# Mutational analysis of a nanobody designed against a Bacteroidota polysaccharide deacetylase

The starting design was a 124-residue nanobody (VHH) that set all three complementarity-determining regions (CDRs) against a polysaccharide deacetylase from Bacteroidota. All structures and effects were computed, by comparing predicted interfaces, and none was measured.

Target sequence: MERNILLTFDLEEFDLPLEFGCPISEEDQIKVTDNGLQRLSGLLLKYNIPATFFTTAFYANKNKKLIISLSENHEIASHSKSHSGFTETDLSGSKSELEKITGKEVYGFRMPRFRKIDKSIIKAAGYRYDSSINPTFIPGRYNNLFSRRKLYHDSKSRLIEIPLSVSPVIRFPLFWLSFKNIPLPLYIYMCKMAIRKDSYLHLYFHPWEFADLDHFKIPYYIKNPSGNAFSERFEILIAELRKTGEFSTISGFLGITVSP

Starting nanobody: QVQLQESGGGLVQTGGSLRLSCKASGRTFILLAVAWSRQAPGKQREFVASIDLSDGTTYYSGSVKGRFTVSRDNAKETVYLQMNDLKPEDSAVYYCAAVVTADDLTDLSEYQYWGRGTQVTVSS

Predicted starting complex, target first:
């Protein structure tokens, strides 16, 4: 059976310090993500790994040449206009802005902070898939424990929903905080269980995690590891996962960009 | 990604019945819908029937409505076309097709994956 690994990244301005009362300029928000993305893209190139970048229009407009270059080997999808705010017109607006920058169609959407929205509205804005659901319970953030765990077509809108992967049965989250904070062999084991059960594995991270974050006054469980240490940890993950399946973009996996 | 294989074609008398099968393999869980089409010699390919795999909704062309039934067996990853009260004008090569995303499940131009076809011949 063919098994696929969908590495995805929320490519966004680094506004996290603001959540902890620590000021950071828009310029520095962009620079931190730029630095992390440089390290991440080098690693993806080393292993010839295609990935999907859910990109805010704000970040993309500040880095048009970089986004154009990234789009040559990776899928650019929408992460709305900005990481901090959302209005419904941002769905079509961010799609259009990203398409103008790259010259390529944007197929997918991921809502910042996984805010809930009617899938019909996402479909009406022209998207073909959504990846705004982590199908588990995260205390203080969301409870999607009863949401469908695997890829499905929404019966009303026919929008493709491709949720993030969780471990089978207990639905342990496999998101970026788990990757940082549980023993790596246990994380990899659960990833392997998920890909065996579901035939695909869908993970998400942030480019800014690859930047050096030690000097920011944010909680240790968020910033450790970062920079080179994070890259080394991530490299171990992808080396183990490539033994279990083939890496692909979401749109490539879905076959929506391939002509006969 | 997805391969489709039709079977069940053959020769049948007017008024008879046949059941065609479309076996899907590969990444079948990504599919939104399966359609049946047909093409007679010298004619354009035409839509016959389709089924929305997400909710079981079915669609039929006017020429086959009431005589043909499309159905599915998810455990076997197979879609069926039950053809009853067959007429000589139903003679054609029947193809199954599948799609990942589409707005109109009766529009064959939206379908991405195609089988090799199976011949149905209805004698008078």
């Amino acid at each position: 059976m063919e098994r696929n690994i969908l590495l995805t990244f929320d490519l966004e301005e680094f506004d996290l310090p603001l959540e902890f009362g620590c000021p950071i300029s828009e310029e520095d928000q962009i620079k931190v993500t730029d630095n992390g993305l440089q390290r991440l893209s080098g690693l993806l190139l080393k292993y010839n790994i295609p990935a999907t970048f859910f990109t805010t229009a704000f970040y993309a407009n500040k880095n048009k040449k970089l986004i154009i270059s990234l789009s040559e080997n990776h899928e650019i999808a929408s992460h709305s206009k900005s990481h901090s705010g959302f209005t419904e017109t941002d769905l079509s607006g961010s799609k259009s802005e990203l398409e103008k920058i790259t010259g390529k169609e944007v197929y997918g959407f991921r809502m910042p902070r996984f805010r809930k929205i009617d899938k019909s509205i996402i479909k009406a804005a022209g998207y073909r898939y959504d990846s705004s659901i982590n199908p588990t319970f995260i205390p203080g953030r969301y409870n999607n424990l009863f949401s469908r765990r695997k890829l499905y077509h929404d019966s009303k809108s026919r929008l493709i929903e491709i949720p993030l992967s969780v471990s089978p049965v207990i639905r342990f989250p496999l998101f970026w905080l788990s990757f940082k904070n549980i023993p790596l062999p246990l994380y990899i084991y659960m990833c392997k269980m998920a890909i065996r059960k579901d035939s695909y594995l869908h993970l998400y991270f942030h480019p800014w995690e690859f930047a050096d974050l030690d000097h920011f006054k944010i909680p240790y469980y968020i910033k450790n590891p970062s920079g080179n240490a994070f890259s080394e940890r991530f490299e171990i993950l992808i080396a183990e996962l490539r033994k279990t399946g083939e890496f692909s973009t979401i749109s490539g996996f879905l076959g929506i960009t391939v002509s006969p | 990604q997805v391969q489709l294989q039709e079977s069940g074609g053959g020769l049948v008398q007017t008024g008879g019945s046949l059941r065609l099968s479309c076996k899907a393999s590969g990444r079948t869980f990504i599919l939104l819908a399966v359609a049946w089409s047909r093409q007679a010699p010298g004619k354009q390919r035409e839509f016959v029937a389709s089924i929305d795999l997400s909710d079981g909704t079915t669609y039929y062309s006017g020429s086959v409505k009431g005589r043909f039934t499309v159905s599915r067996d998810n455990a076997k990853e197979t879609v069926y076309l039950q053809m009853n009260d067959l007429k000589p004008e139903d003679s054609a090569v029947y193809y199954c097709a599948a799609v990942v995303t589409a707005d109109d499940l009766t529009d064959l131009s939206e379908y991405q994956y195609w089988g090799r076809g199976t011949q149905v011949t209805v004698s008078s």

Residues are numbered sequentially along each chain, not by an antibody scheme. In CDR1, R27 reached target E2, N4 and F253, while F29, I30 and L32 lay against target Y200, F253, L254, H153 and R158. In CDR2, D52 formed a salt bridge and Y59 a hydrogen bond with target R158. In CDR3, V100 met target H153 and L254, D103 paired with target K123, L105 rested on target R158, and Q112 bonded to the backbone of target G255. Each mutant was made from the best design so far, termed the template.

## 1. R27→K, L31→K

In CDR1, R27 formed a salt bridge with target E2 and hydrogen bonds with target N4 and the F253 backbone, whereas L31 only grazed target H153. With the template as the baseline, the pair sharply lowered predicted affinity and was dropped. No reliable pose emerged. Lysine keeps the charge but may not reproduce arginine's spread of hydrogen bonds, although L31→K could also be responsible.

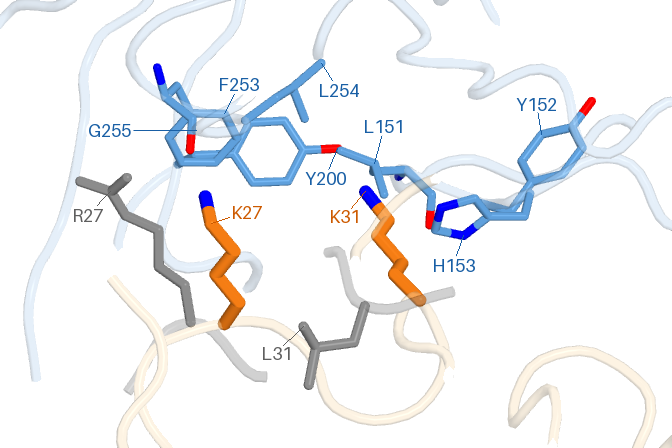
R27→K and L31→K laid onto the template's pose near target H153, Y200 and F253, with old side chains gray, new ones orange and target residues blue. These views use one predicted model apiece and draw its polar contacts as dashes; the description keeps to bonds found in a majority of the models.

## 2. I30→T

I30 of CDR1 lay against target L254 and hydrogen-bonded through its backbone to target H153. Swapping in threonine gave a stronger predicted binder, which became the template. T30 kept both contacts, binder F29 shifted from target Y200 to L151, and binder Q112 gained a bond to the backbone of target I256. The smaller side chain may have let the loops settle more favorably.

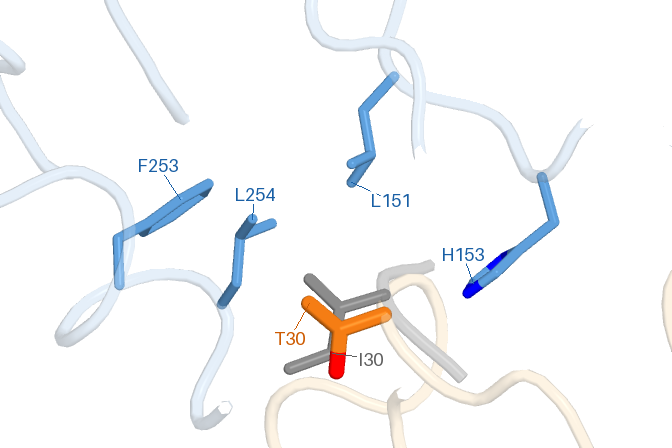
I30→T beside target L151, H153, F253 and L254.

## 3. F29→D, T101→D

F29 of CDR1 rested on target L151 and F253, and T101 of CDR3 on target R128. When both mutations were applied, predicted binding went up, and the mutant became the template. D101 formed salt bridges with target K123 and R128, while D29 only skimmed target L151 and S199. Binder R27 rearranged, losing its salt bridge but bonding to the backbones of target E2 and S199. A carboxylate between two basic residues plausibly explains the gain, though neither mutation was made alone.

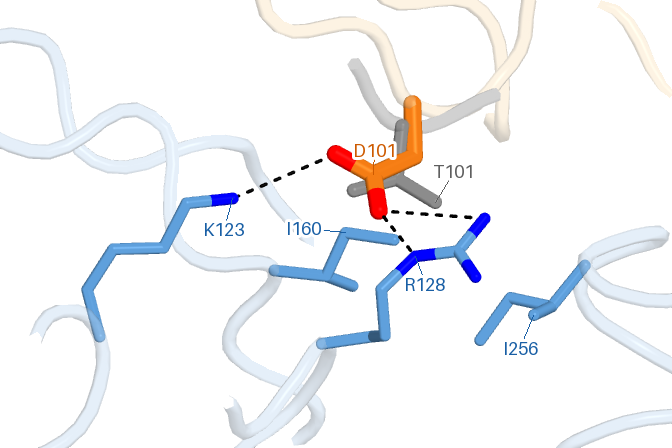
T101→D beside target K123 and R128.

## 4. T30→V, D55→S, D103→R

Binder T30 contacted target L254, D55 of CDR2 brushed target S155, and the backbone of CDR3 residue D103 now bonded to target R158. Relative to the template, the mutations kept predicted affinity near baseline and were not adopted. V30 added contact with target L151 and a backbone bond to target H153, to no evident net benefit. S55 and R103 behaved like their predecessors.

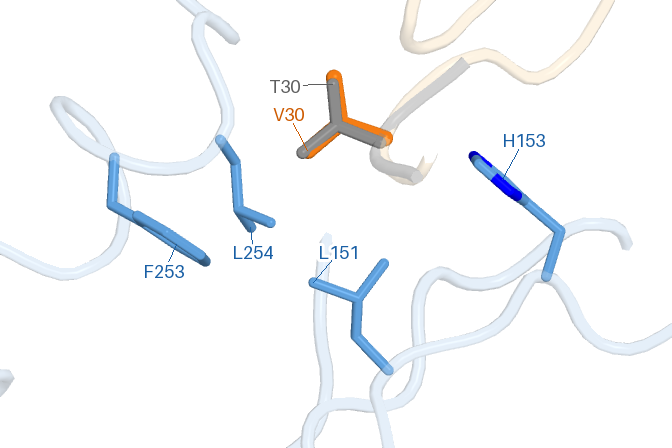
T30→V among target L151, H153, F253 and L254.

## 5. D55→S

Binder D55 sat at the rim of the interface, scarcely reaching target S155. Swapping in serine alone left an about equally good predicted binder, and the template stood. S55 made the same marginal contact, suggesting that the charge here contributed little.

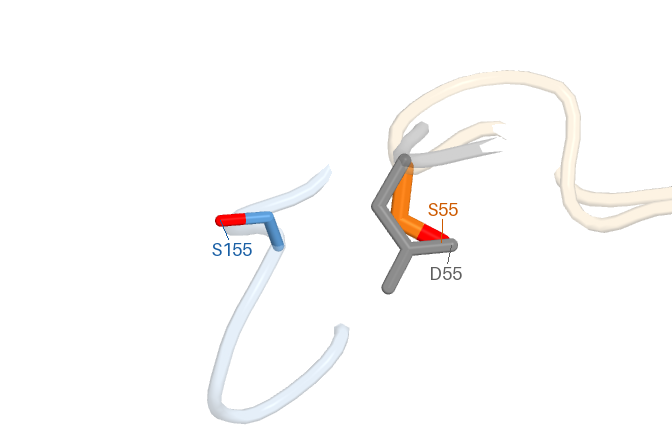
D55→S next to target S155.

## 6. A102→Q, Q112→F

In CDR3, A102 lightly touched target R158, while Q112 lay on target V258 and bonded to the backbones of target G255 and V258. With both mutations applied, predicted binding fell steeply, and neither was kept. The complex could not be modelled with confidence. A phenylalanine side chain cannot supply those hydrogen bonds, a likely cost, but the larger residue at position 102 may also have interfered.

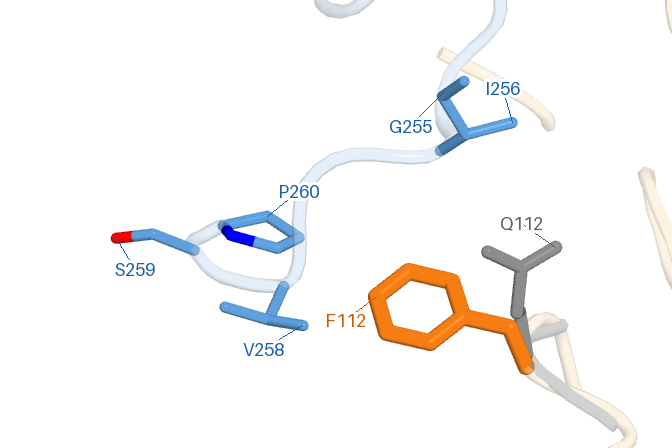
Q112→F along target G255 to P260.

## 7. V34→I, D55→S

V34 of CDR1 had no consistent target contact, and binder D55 grazed target S155. Against the template, the pair held predicted affinity at about baseline and was not carried forward. Neither new residue engaged the target steadily, which probably explains the tolerance. Binder S54 gained a bond to the backbone of target H153 without apparent benefit.

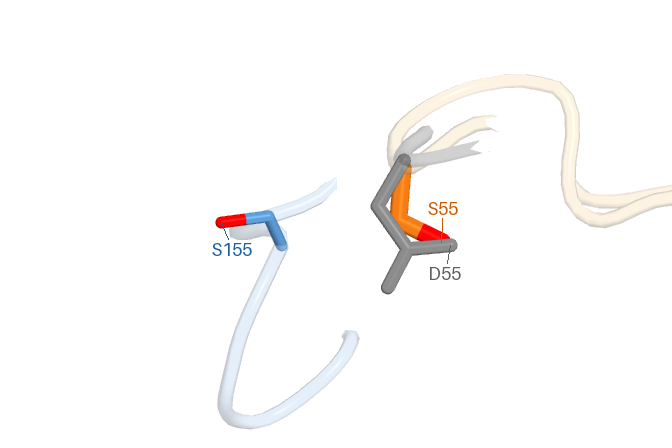
D55→S with target S155.

## 8. D29→F, L32→A, E110→Q

In CDR1, D29 skimmed target L151 and S199, and L32 lay across target H153 and R158; E110 of CDR3 just reached target P260. Swapping in all three gave a weaker predicted binder, which was set aside. F29 regained target L151 and F253, but binder R27 lost its bonds to the backbones of target E2 and S199. A32 no longer reached target R158, and Q110 stayed peripheral. Either the shortened residue 32 or the rearranged R27 could account for the decline.

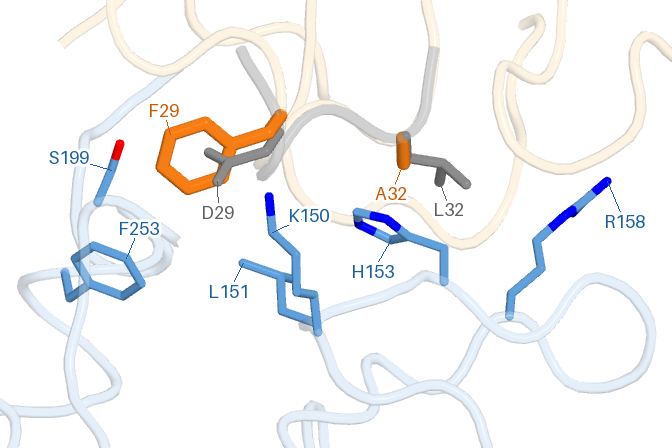
D29→F and L32→A near target L151, H153, R158 and F253.

## 9. L32→I, Y59→W, Y113→T

Binder L32 contacted target H153 and R158, Y59 of CDR2 hydrogen-bonded to the same arginine, and Y113 of CDR3 leaned on target V258. When these mutations were applied, predicted binding dropped sharply, so the template was retained. No dependable pose was obtained. Altered branching at 32 or bulk at 59 may have disturbed the fit around target R158, and threonine may be too short to replace Y113.

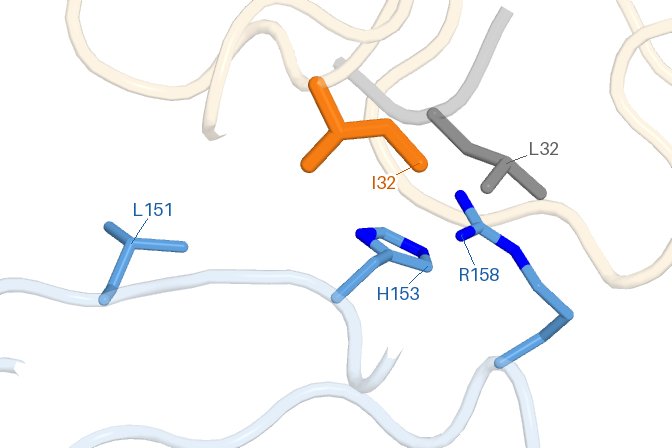
L32→I near target L151, H153 and R158.

## 10. D29→E, Y59→F, L105→Y

Binder D29 brushed target L151 and S199, while binder Y59 bonded to target R158 and binder L105 lay against it. With the template as the baseline, the mutations lowered predicted affinity and were discarded. E29 settled on target L151, but F59, lacking the hydroxyl, lost its contact, and Y105 hardly met target R158. Binder L32 and D103 also lost that arginine. Binder S54 and D55 engaged it instead, apparently without compensating.

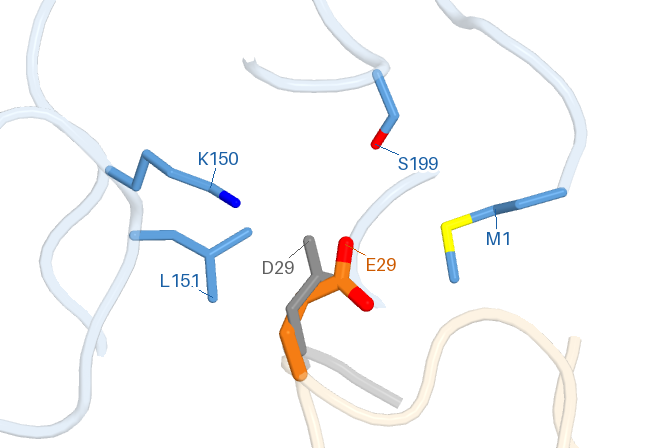
D29→E near target K150, L151 and S199.

## 11. D55→S, D103→R

Binder D55 grazed target S155, and binder D103 bonded through its backbone to target R158. Swapping in the pair left predicted binding about as strong as before, and the template was unchanged. Both contacts persisted. The charge reversal was probably tolerated because a main-chain bond needs no particular side chain.

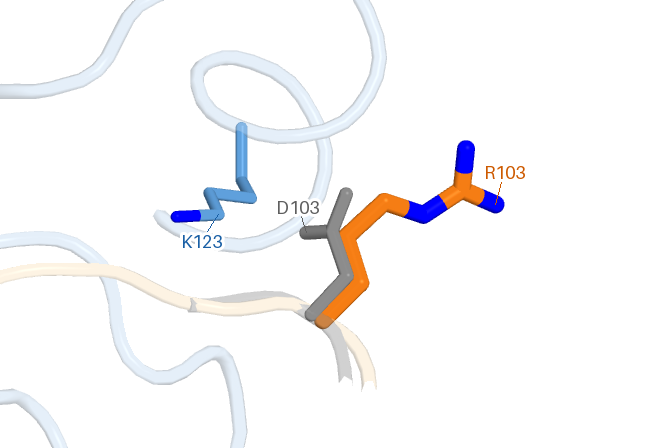
D103→R near target K123.

## 12. T30→V, L53→F, D103→R

Binder T30 lay on target L254, L53 of CDR2 had no stable target contact, and the backbone of binder D103 bonded to target R158. When the three mutations were applied, predicted binding went up, and this mutant became the template. Contacts at these positions were unchanged and do not explain the gain. The neutral results of mutants 4 and 11 hint at an indirect role for F53, but it was never tested alone.

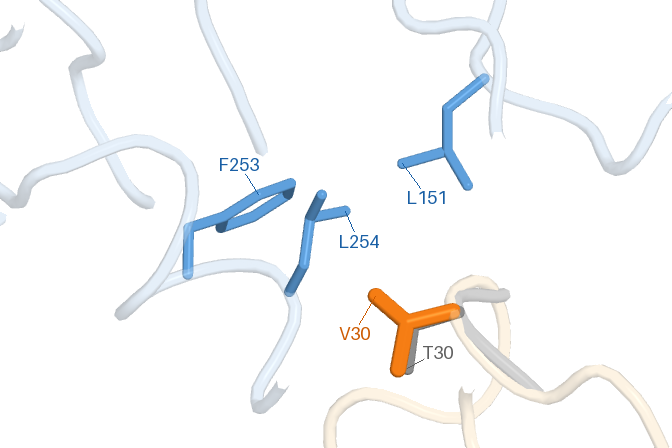
T30→V beside target L151, F253 and L254.

## 13. L32→Y

Binder L32 spanned target H153 and R158. Relative to the template, tyrosine lowered predicted affinity and was not kept. Y32 preserved both contacts and added a hydrogen bond to target R158, but binder D52 and Y59 lost their bonds to that arginine, and binder V100 left target L254. The larger ring seems to have disrupted more than it supplied.

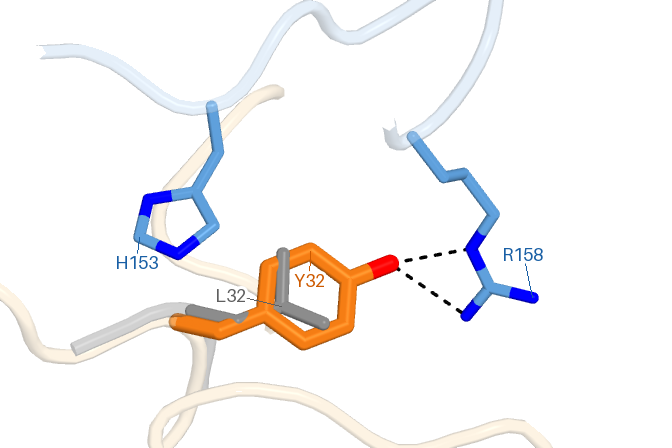
L32→Y with target H153 and R158.

## 14. V34→I

Binder V34 made no lasting contact with the target. Swapping in isoleucine gave a comparable predicted binder, so valine was retained. I34 likewise stayed out of the interface, where an added methyl group presumably mattered little.

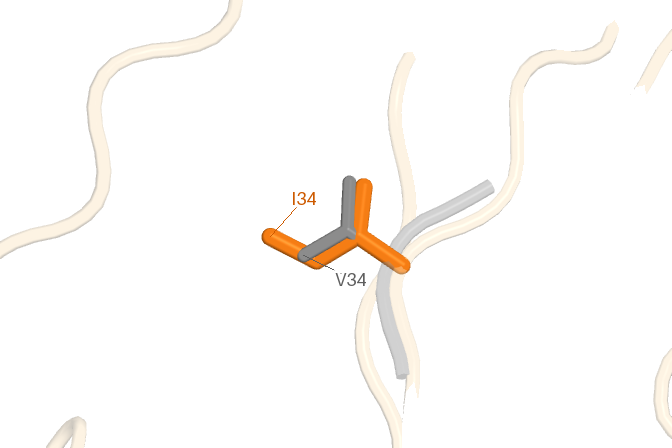
V34→I, with no target residue close enough to be drawn.

## 15. R27→P, R103→V, Q112→R

Binder R27 bonded to target E2, N4 and S199 and rested on target F253. The backbone of binder R103 bonded to target R158, and binder Q112 held target G255, V258 and P260. With the mutations applied, predicted binding went far down, and all were rejected. P27 lost steady contact, R112 merely brushed target V258 and S259, and binder Y113 left target V258. A new salt bridge from binder D29 to target K150 did not offset this. Since V103 kept its backbone bond, positions 27 and 112 were the likelier causes.

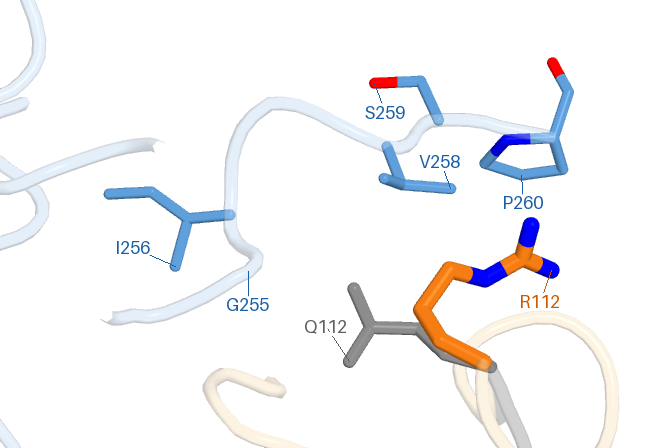
Q112→R along target G255 to P260.

## 16. V100→F, L105→I, Y111→M

In CDR3, V100 sat against target L254 with its backbone bonded to target H153, L105 contacted target R158, and Y111 skimmed target P260. Against the template, the mutations greatly lowered predicted affinity and were dropped. The binder could not be placed reliably. Phenylalanine may be too large for the space at position 100, but the three effects were not separated.

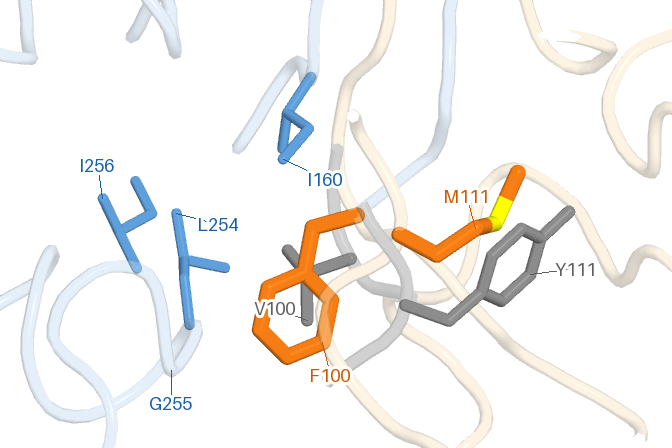
V100→F and Y111→M near target I160, L254, G255 and I256.

## 17. D101→V

Binder D101 formed salt bridges with target K123 and R128. Swapping in valine left a far weaker predicted binder with no trustworthy pose, and aspartate was retained. This single mutation showed the position's importance, most likely because a nonpolar side chain cannot pair with the two positive charges.

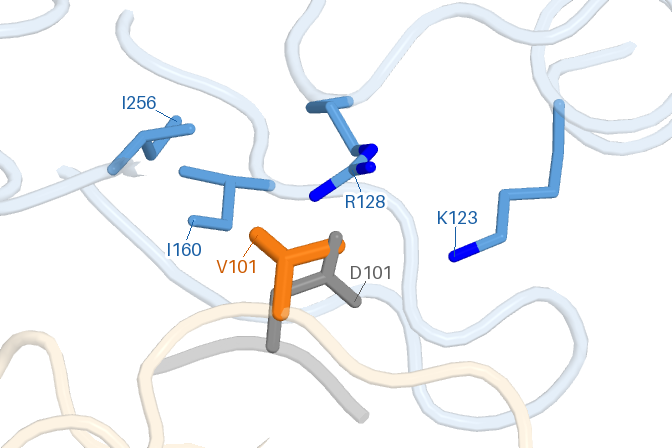
D101→V beside target K123 and R128.

## Final design and target preferences

Mutant 12 was the best design overall, differing from the start by F29→D, I30→V, L53→F, T101→D and D103→R. It was predicted to bind far better than the starting design, with a confidently modelled interface.

Final nanobody: QVQLQESGGGLVQTGGSLRLSCKASGRTDVLLAVAWSRQAPGKQREFVASIDFSDGTTYYSGSVKGRFTVSRDNAKETVYLQMNDLKPEDSAVYYCAAVVDARDLTDLSEYQYWGRGTQVTVSS

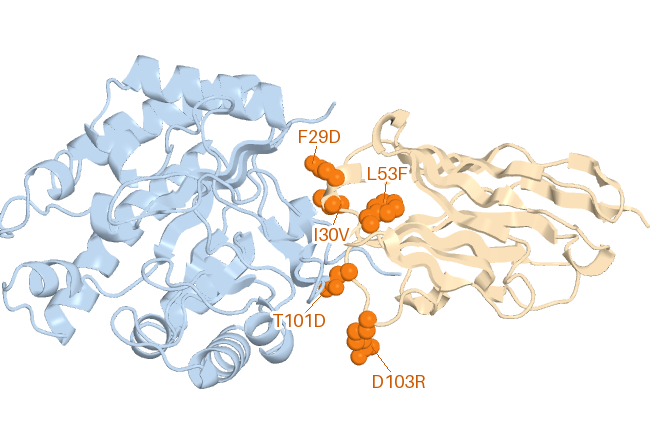
The final complex, with the target pale blue, the binder pale orange and side chains that differ from the start as orange spheres.

The predictions favored polar anchors on the binder: aspartate at 101 between target K123 and R128, arginine at 27 bonding to target E2, N4 and S199, and glutamine at 112 along the backbone of target G255 and V258, with Y113 alongside. They also favored enclosing target R158 with the binder's D52 carboxylate, Y59 hydroxyl and leucines 32 and 105, and covering target L254 with compact side chains at binder positions 30 and 100. Binder positions 34, 55 and 103 tolerated isoleucine, serine and arginine, respectively, while the contributions of binder D29 and F53 remained unresolved.

Single mutations argued against a nonpolar residue at binder position 101 and a bulky aromatic at 32. Less directly, the combined mutants suggested avoiding replacement of binder R27 or Q112, enlargement of binder V100, and changes that loosen the enclosure of target R158.